# Interface mutations in a minibinder against ribonuclease VapC

The starting design was a 92-residue minibinder that lay with its second and third helices against a largely helical face of the bacterial ribonuclease VapC.

Target sequence: MYLLDTNICIYAIKKKPIFVLEQIKEKSKLGIYISTLTIAELEYGIENSSKIEENRIALLKYLSLFNILPFDDKDAIPYGKLKSKLRKEGRIIGPIDMLLAAQALSKDLVFVTNNTKEFERIEDLRLENWIE

Starting binder sequence: EIRLNVPPGADKAKVLDFALRARAYLKNFPYMFSRFIWVMEHELKVAGKNGGGLSDDFQFFLDNFFKRNGMDEKLKKEILAFHLAERKAKAQ

Computed backbone of the complex, before any changes:
Amino acid sequence: MYLLDTNICIYAIKKKPIFVLEQIKEKSKLGIYISTLTIAELEYGIENSSKIEENRIALLKYLSLFNILPFDDKDAIPYGKLKSKLRKEGRIIGPIDMLLAAQALSKDLVFVTNNTKEFERIEDLRLENWIE
Amino acid sequence: EIRLNVPPGADKAKVLDFALRARAYLKNFPYMFSRFIWVMEHELKVAGKNGGGLSDDFQFFLDNFFKRNGMDEKLKKEILAFHLAERKAKAQ
């Protein structure tokens, strides 16, 4: 079971690189999730685009392939622990990325990102990079 | 409770019926329910734009959306037939 970060979703929607699409096809039977936090970021990108309706149907077509994962009360405790630990280590990752990592920890999902350097030092977080 | 923005002349009552039948499958997913309605309305708005048939995006969305959410295939077929009939009526 996998949780995609926002950048992986953007690569998949743009269909580049092809390796991302191949991973999605191979892994879809194991369960792939997209966070409502990622959807919020993608909806913001649509509202800033020159072709809002065209980009919205492209997003919705893409989302029809996956499970949607809300951020819920179960995620709050892992988020608090993660944020506190990163502050004590002098490491602050982006607020959306931190919330996504907390969801992955909370729900025992493999976190898929092309920025494994940012996340590799988070204990118990399982990572894959589908760009490589 | 369900706000529909269908084009003039479209059968709003039929779109409402489809939305109500779909709601049972999507009661815990209000974002996806809202977007499902948007897709149905969008297909009515773009009728005739690409030669009068159903758009490929609409069919792709419905096929995967129904499969992913375990939705009734009879409902999907009714929605497809409805939209095709609406496009034929608008093409005159």

All structures and effects on binding described here were computed, and none was measured.

On binder helix 2, Tyr31 rested against target Ile39, Glu43 and Leu63 and hydrogen-bonded to the glutamate, while binder Met32 met target Ile68. Binder Arg35, Trp38 and Val39 gathered around target Leu60, and binder Lys45 formed a salt bridge with target Glu53. On helix 3, binder Asp57 paired with target Lys61, and binder Phe60, Phe61, Asn64 and Arg68 followed the target surface from Leu60 to the loop residue Phe66.

In each round, a script applied one or more mutations to the best design so far, and the variant was compared with that design.

## The aromatic side chains and the edge at target Phe66

In round 1, W38Q+F60D caused a large decrease in predicted affinity. Binder Trp38 had spread over target Glu53, Arg56, Ile57 and Leu60, and binder Phe60 had covered target Lys61 and Leu65. The variant could not be placed reliably on the target. Exchanging both rings for smaller polar groups probably removed much of the buried nonpolar surface, although the two effects could not be separated.

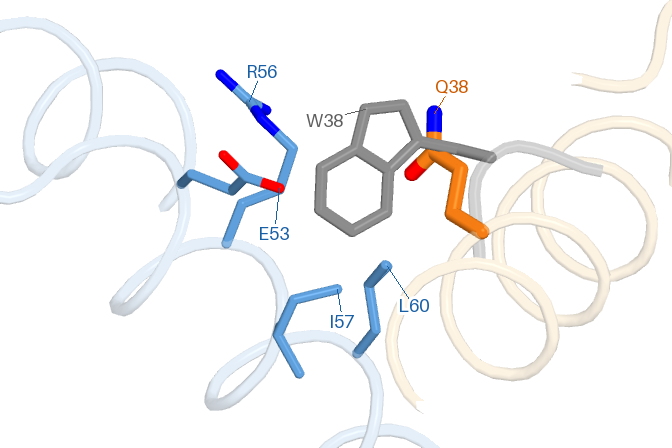
The W38Q mutation, with the old side chain in gray, the new one in orange and target Glu53, Arg56, Ile57 and Leu60 in blue. Throughout, dashed lines are the polar contacts of just the one model drawn; only those that persist from model to model count as bonds in the text.

Round 2 combined F60E+R68A, which was computed to be highly unfavorable. Binder Arg68 had hydrogen-bonded to the backbone of target Leu65 and leaned on target Phe66. An alanine side chain offers neither that bond nor that reach, and glutamate put a charge where binder Phe60 had met a leucine. No dependable binding mode emerged, and either mutation could have been responsible.

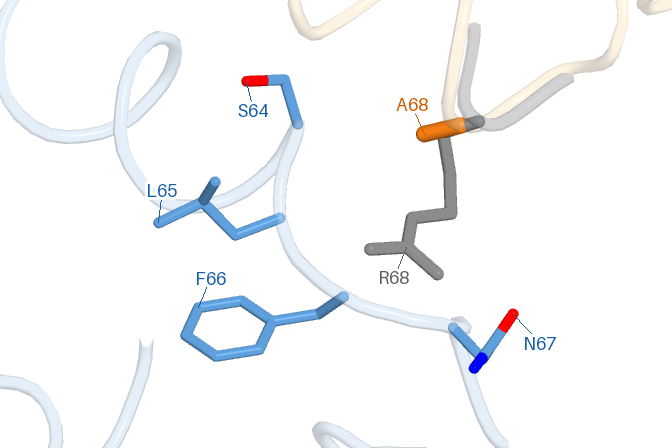
The R68A mutation beside target Ser64, Leu65, Phe66 and Asn67.

With F60M alone, in round 3, computed binding went down sharply. Methionine kept the position nonpolar, yet the binder's placement became uncertain. This suggested that greasiness was not enough, and that the flat, rigid ring of binder Phe60 suited the surface formed by target Leu65 and the aliphatic stem of target Lys61.

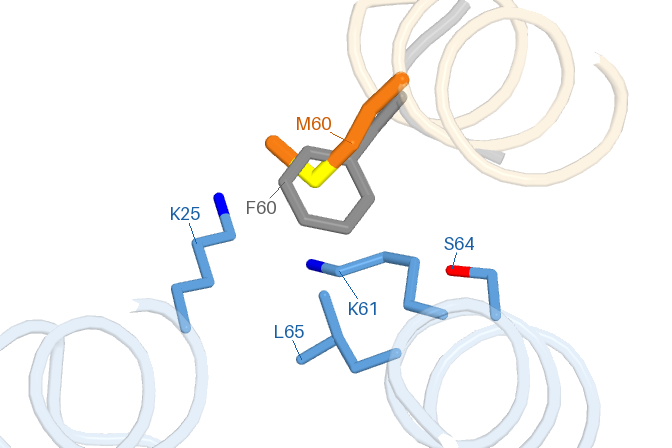
The F60M mutation with target Lys25, Lys61, Ser64 and Leu65.

The variant of round 4, Y31W+R68A, was predicted to bind far worse. Tryptophan is bulkier than tyrosine and lacks the hydroxyl suited to bonding with target Glu43, while alanine again removed the side chain that had reached target Leu65 and Phe66. Without a trustworthy model of the complex, neither explanation could be singled out.

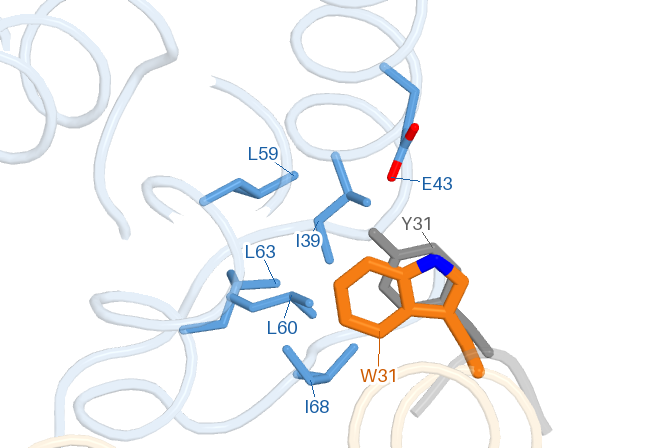
The Y31W mutation among target Ile39, Glu43, Leu59, Leu60, Leu63 and Ile68.

Round 5 introduced W38F+F61R, and predicted affinity fell steeply. Binder Phe61 had sat against target Leu60 and Ser64, so an arginine there may have been partly buried, close to the like charge of target Lys61. The ring at binder position 38 shrank at the same time. The complex was too poorly defined to show new contacts at either site.

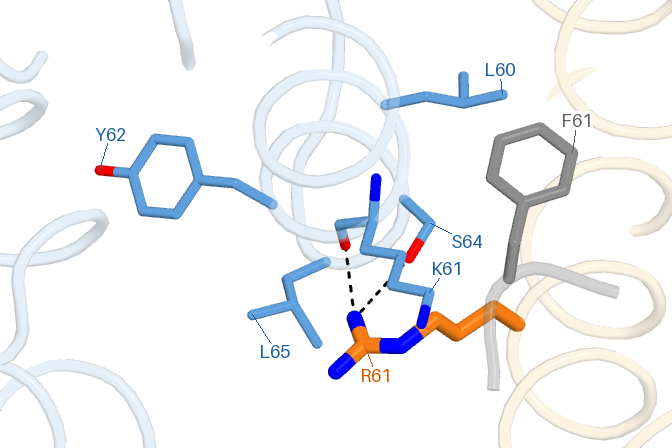
The F61R mutation facing target Leu60, Lys61, Tyr62, Ser64 and Leu65.

F60W+N64H, in round 6, was computed to be strongly unfavorable. Binder Phe60 and Asn64, a helical turn apart, had both touched target Leu65, and the asparagine had also met target Ser64. Enlarging both neighbors might have crowded this patch, but no reliable bound arrangement was available to check the idea.

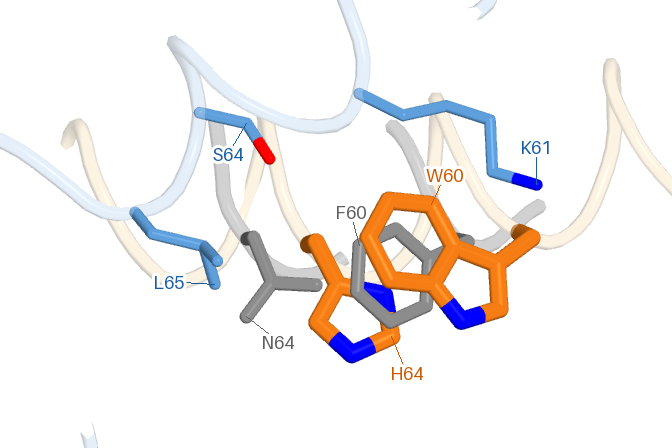
The F60W+N64H mutations opposite target Lys61, Ser64 and Leu65.

In round 7, the single mutation R68Y greatly decreased predicted affinity. The binder no longer had a well-defined position on the target. A stiff aromatic ring may have been unable to follow the path by which the flexible arginine reached target Phe66 and the backbone of target Leu65. The starting design remained the best design so far.

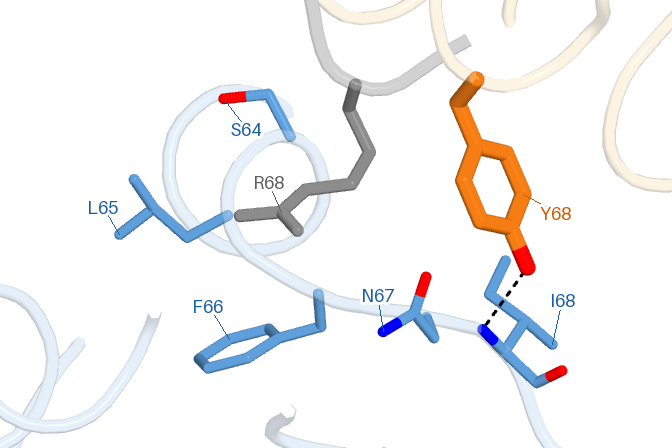
The R68Y mutation along the target segment from Ser64 to Ile68.

## Helix 2 over target Ile57 and Leu60

In round 8, the single mutation V39M greatly increased predicted affinity. Binder Val39 had touched target Ile57 and Leu60, whereas the methionine touched only Leu60. Nearby, binder His42 now met target Ile57, and binder Arg35 settled against target Arg56. Methionine is more flexible than the branched valine and generally more compatible with a helix, so it may have let helix 2 seat better as a whole. V39M was carried forward.

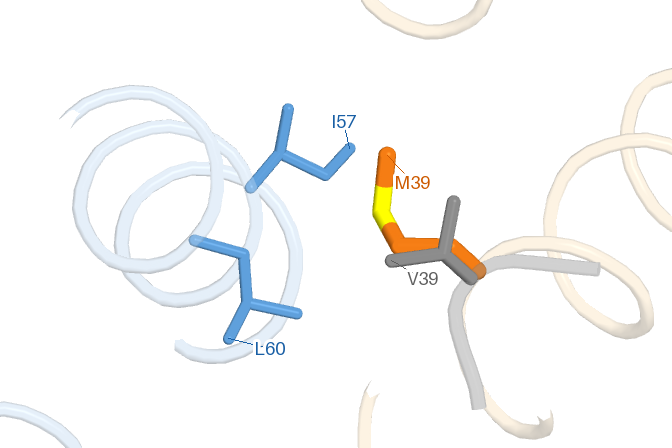
The V39M mutation next to target Ile57 and Leu60.

Round 9 added W38F to this design, and computed binding went down markedly. Phenylalanine kept the contacts with target Arg56, Ile57 and Leu60 but lost the one with target Glu53. The larger indole of tryptophan apparently mattered because it spanned more of the target helix, a role that a smaller aromatic ring could fill only in part.

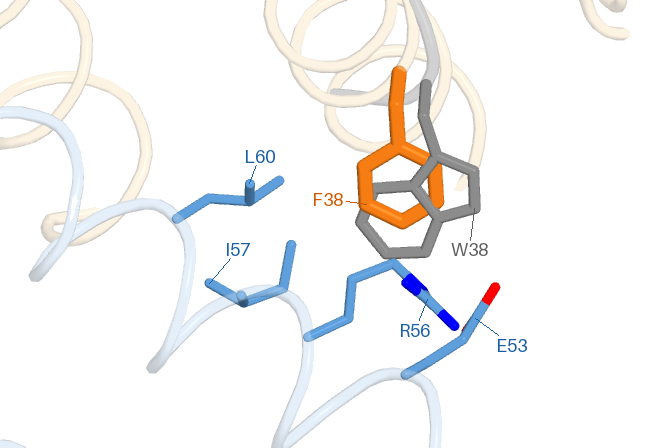
The W38F mutation over target Glu53, Arg56, Ile57 and Leu60.

## Helix 3 along target Lys61 to Phe66

F60R, tested in round 10, produced a large fall in predicted affinity. Where binder Phe60 had covered target Lys61 and Leu65, the arginine found no lasting partner, possibly because the lysine repelled it and the leucine offered nothing to its charged tip. Binder Arg68 gained a hydrogen bond to target Asn67, which evidently did not compensate.

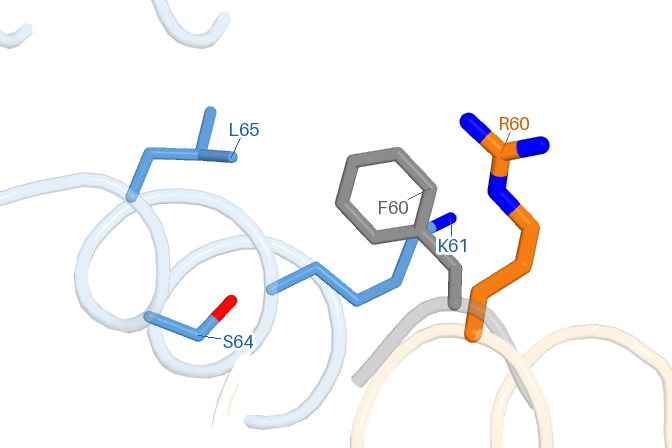
The F60R mutation near target Lys61, Ser64 and Leu65.

After R68L, in round 11, predicted affinity was essentially unchanged. In the V39M design, binder Arg68 lay against target Phe66 and hydrogen-bonded to the backbone of target Ser64 and Phe66. Leucine gave up those bonds but nestled against target Ser64, Leu65 and Phe66, in what seemed an even exchange of polar bonding for packing. The mutation was not retained.

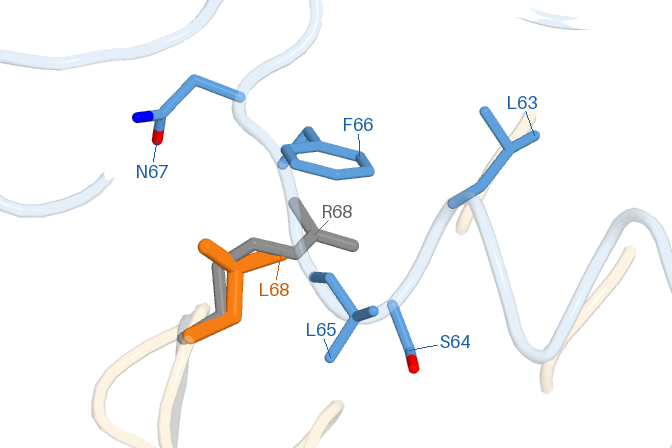
The R68L mutation alongside the target segment from Leu63 to Asn67.

## Helix 2 across target Glu43 and Arg56

The Y31N variant of round 12 was predicted to bind worse. The short asparagine made no persistent contact, so the tyrosine's packing against target Ile39, Glu43 and Leu63 disappeared together with its hydrogen bond. Binder Phe29 picked up target Ile68, and binder Arg35 left target Arg56 and met target Leu63. These adjustments appeared insufficient to replace a side chain that supplied both a ring and a polar tip.

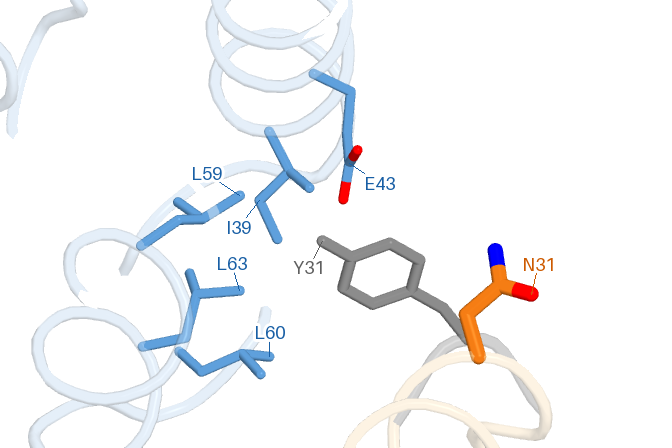
The Y31N mutation amid target Ile39, Glu43, Leu59, Leu60 and Leu63.

Round 13 tested R35L, which was computed to be very unfavorable. Binder Arg35 had formed a salt bridge with target Glu43 and lain against target Arg56 and Leu60, of which leucine kept only the Leu60 contact. Binder Tyr31 also lost its packing against target Glu43. These losses seemingly outweighed both the removal of a like charge near target Arg56 and new hydrogen bonds from binder His42 to target Glu53 and from binder Arg68 to the backbone of target Leu63.

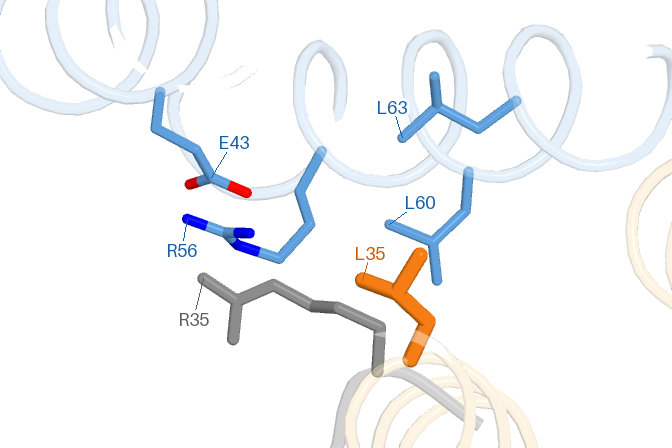
The R35L mutation with target Glu43, Arg56, Leu60 and Leu63.

With R35A+F60L, in round 14, predicted affinity decreased. Binder Ala35 retained only target Leu60, and the new leucine at binder position 60 merely grazed target Lys61 and lost target Leu65. Binder Tyr31 gained a contact with target Leu60. The missing salt bridge and ring were consistent with the decline, but the contacts did not clearly explain why it was milder than with R35L alone.

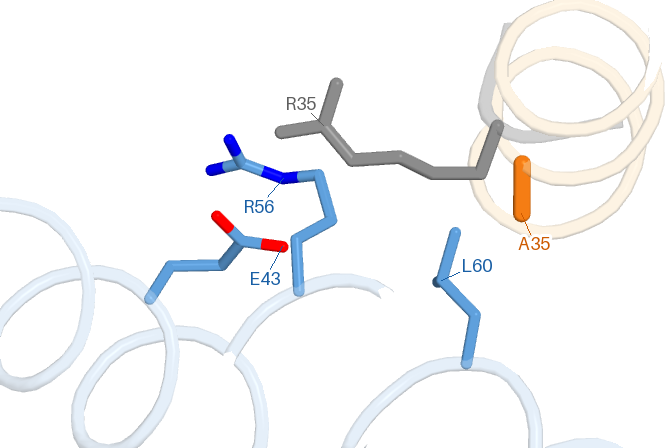
The R35A mutation beside target Glu43, Arg56 and Leu60.

W38K, in round 15, sent computed binding far down. A lysine could in principle have paired with target Glu53, but the variant yielded no credible bound arrangement. Its narrow chain probably could not cover target Ile57 and Leu60 as the indole had, and its charge would have lain near target Arg56.

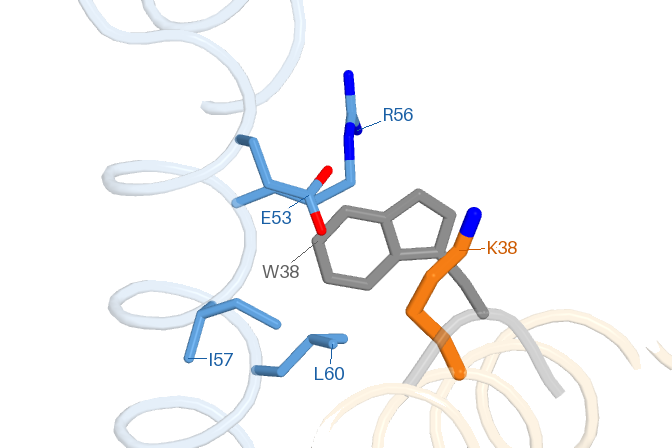
The W38K mutation facing target Glu53, Arg56, Ile57 and Leu60.

## The target strand at Asn67 and Ile68

Round 16 introduced N69Y+R87A, and predicted affinity rose. Neither original binder residue had been in sustained contact with the target. Binder Tyr69 just brushed target Ile68, binder Ala87 on helix 4 remained without a partner, and binder Arg68 gained a hydrogen bond to target Asn67. The tyrosine may have helped to position this edge of the interface, but the contact changes were small and neither mutation was tested alone. Both were carried forward.

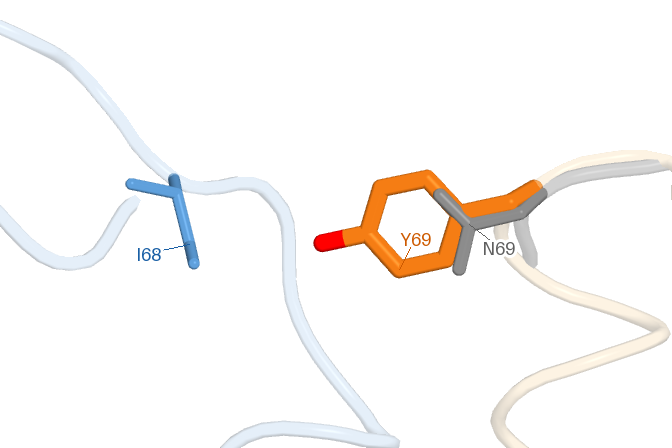
The N69Y mutation near target Ile68.

In round 17, the W38Q+R68F variant was predicted to bind much worse. Glutamine removed the broad ring over target Glu53, Arg56, Ile57 and Leu60, and a phenylalanine side chain could not reproduce the arginine's hydrogen bonds to target Asn67 and the backbone of target Leu65. The variant's position on the target was uncertain, and the loss could not be divided between the mutations.

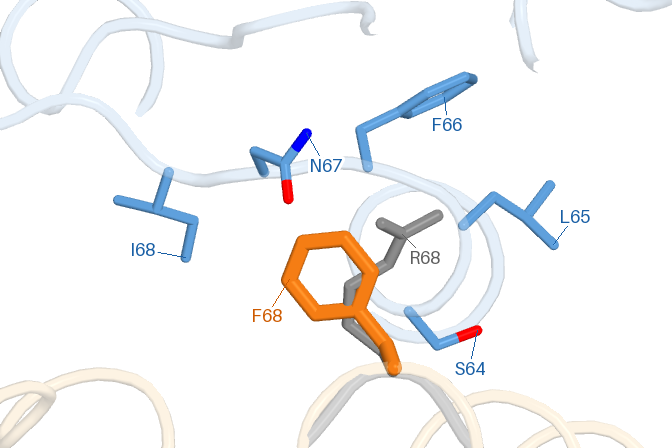
The R68F mutation, with the variant laid onto the earlier design's pose, beside target Ser64 to Ile68.

## The resulting interface

The best design overall came from round 16 and carried V39M+N69Y+R87A. It was predicted to bind far better than the starting design, and its interface was modelled with confidence.

Final binder sequence: EIRLNVPPGADKAKVLDFALRARAYLKNFPYMFSRFIWMMEHELKVAGKNGGGLSDDFQFFLDNFFKRYGMDEKLKKEILAFHLAEAKAKAQ

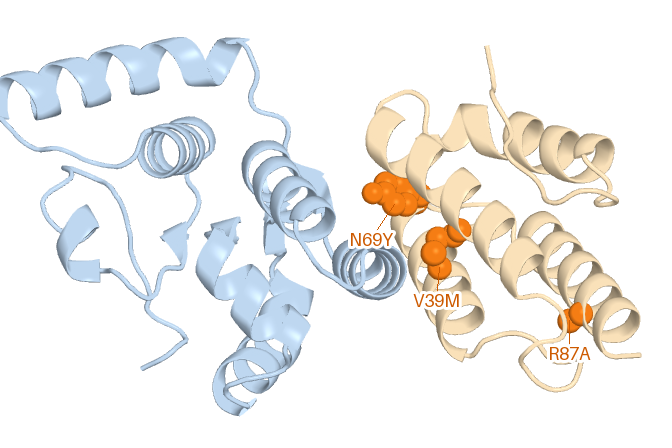
The whole final complex, with the target in pale blue, the binder in pale orange and the side chains that differ from the start as orange spheres.

The predictions favored a binder that covered target Ile57, Leu60 and Leu65 with nonpolar side chains of particular shapes. Single mutations supported tryptophan at binder position 38, methionine over valine at 39 and phenylalanine at 60. Binder Phe61 belonged to the same patch, although it was never changed alone. Around target Glu43, the predictions favored binder Tyr31 for its ring and hydrogen bond, and binder Arg35 for its reach and salt bridge. The salt bridges from binder Lys45 and Asp57 to target Glu53 and Lys61 persisted but were not tested.

At the edge near target Phe66, arginine and leucine served about equally at binder position 68, and binder Tyr69 and Ala87 were favored as a pair. The computed results argued against smaller or charged replacements for binder Trp38, against even a nonpolar substitute such as methionine for binder Phe60, against shortening binder Tyr31 or Arg35, and against an aromatic ring such as tyrosine at binder position 68.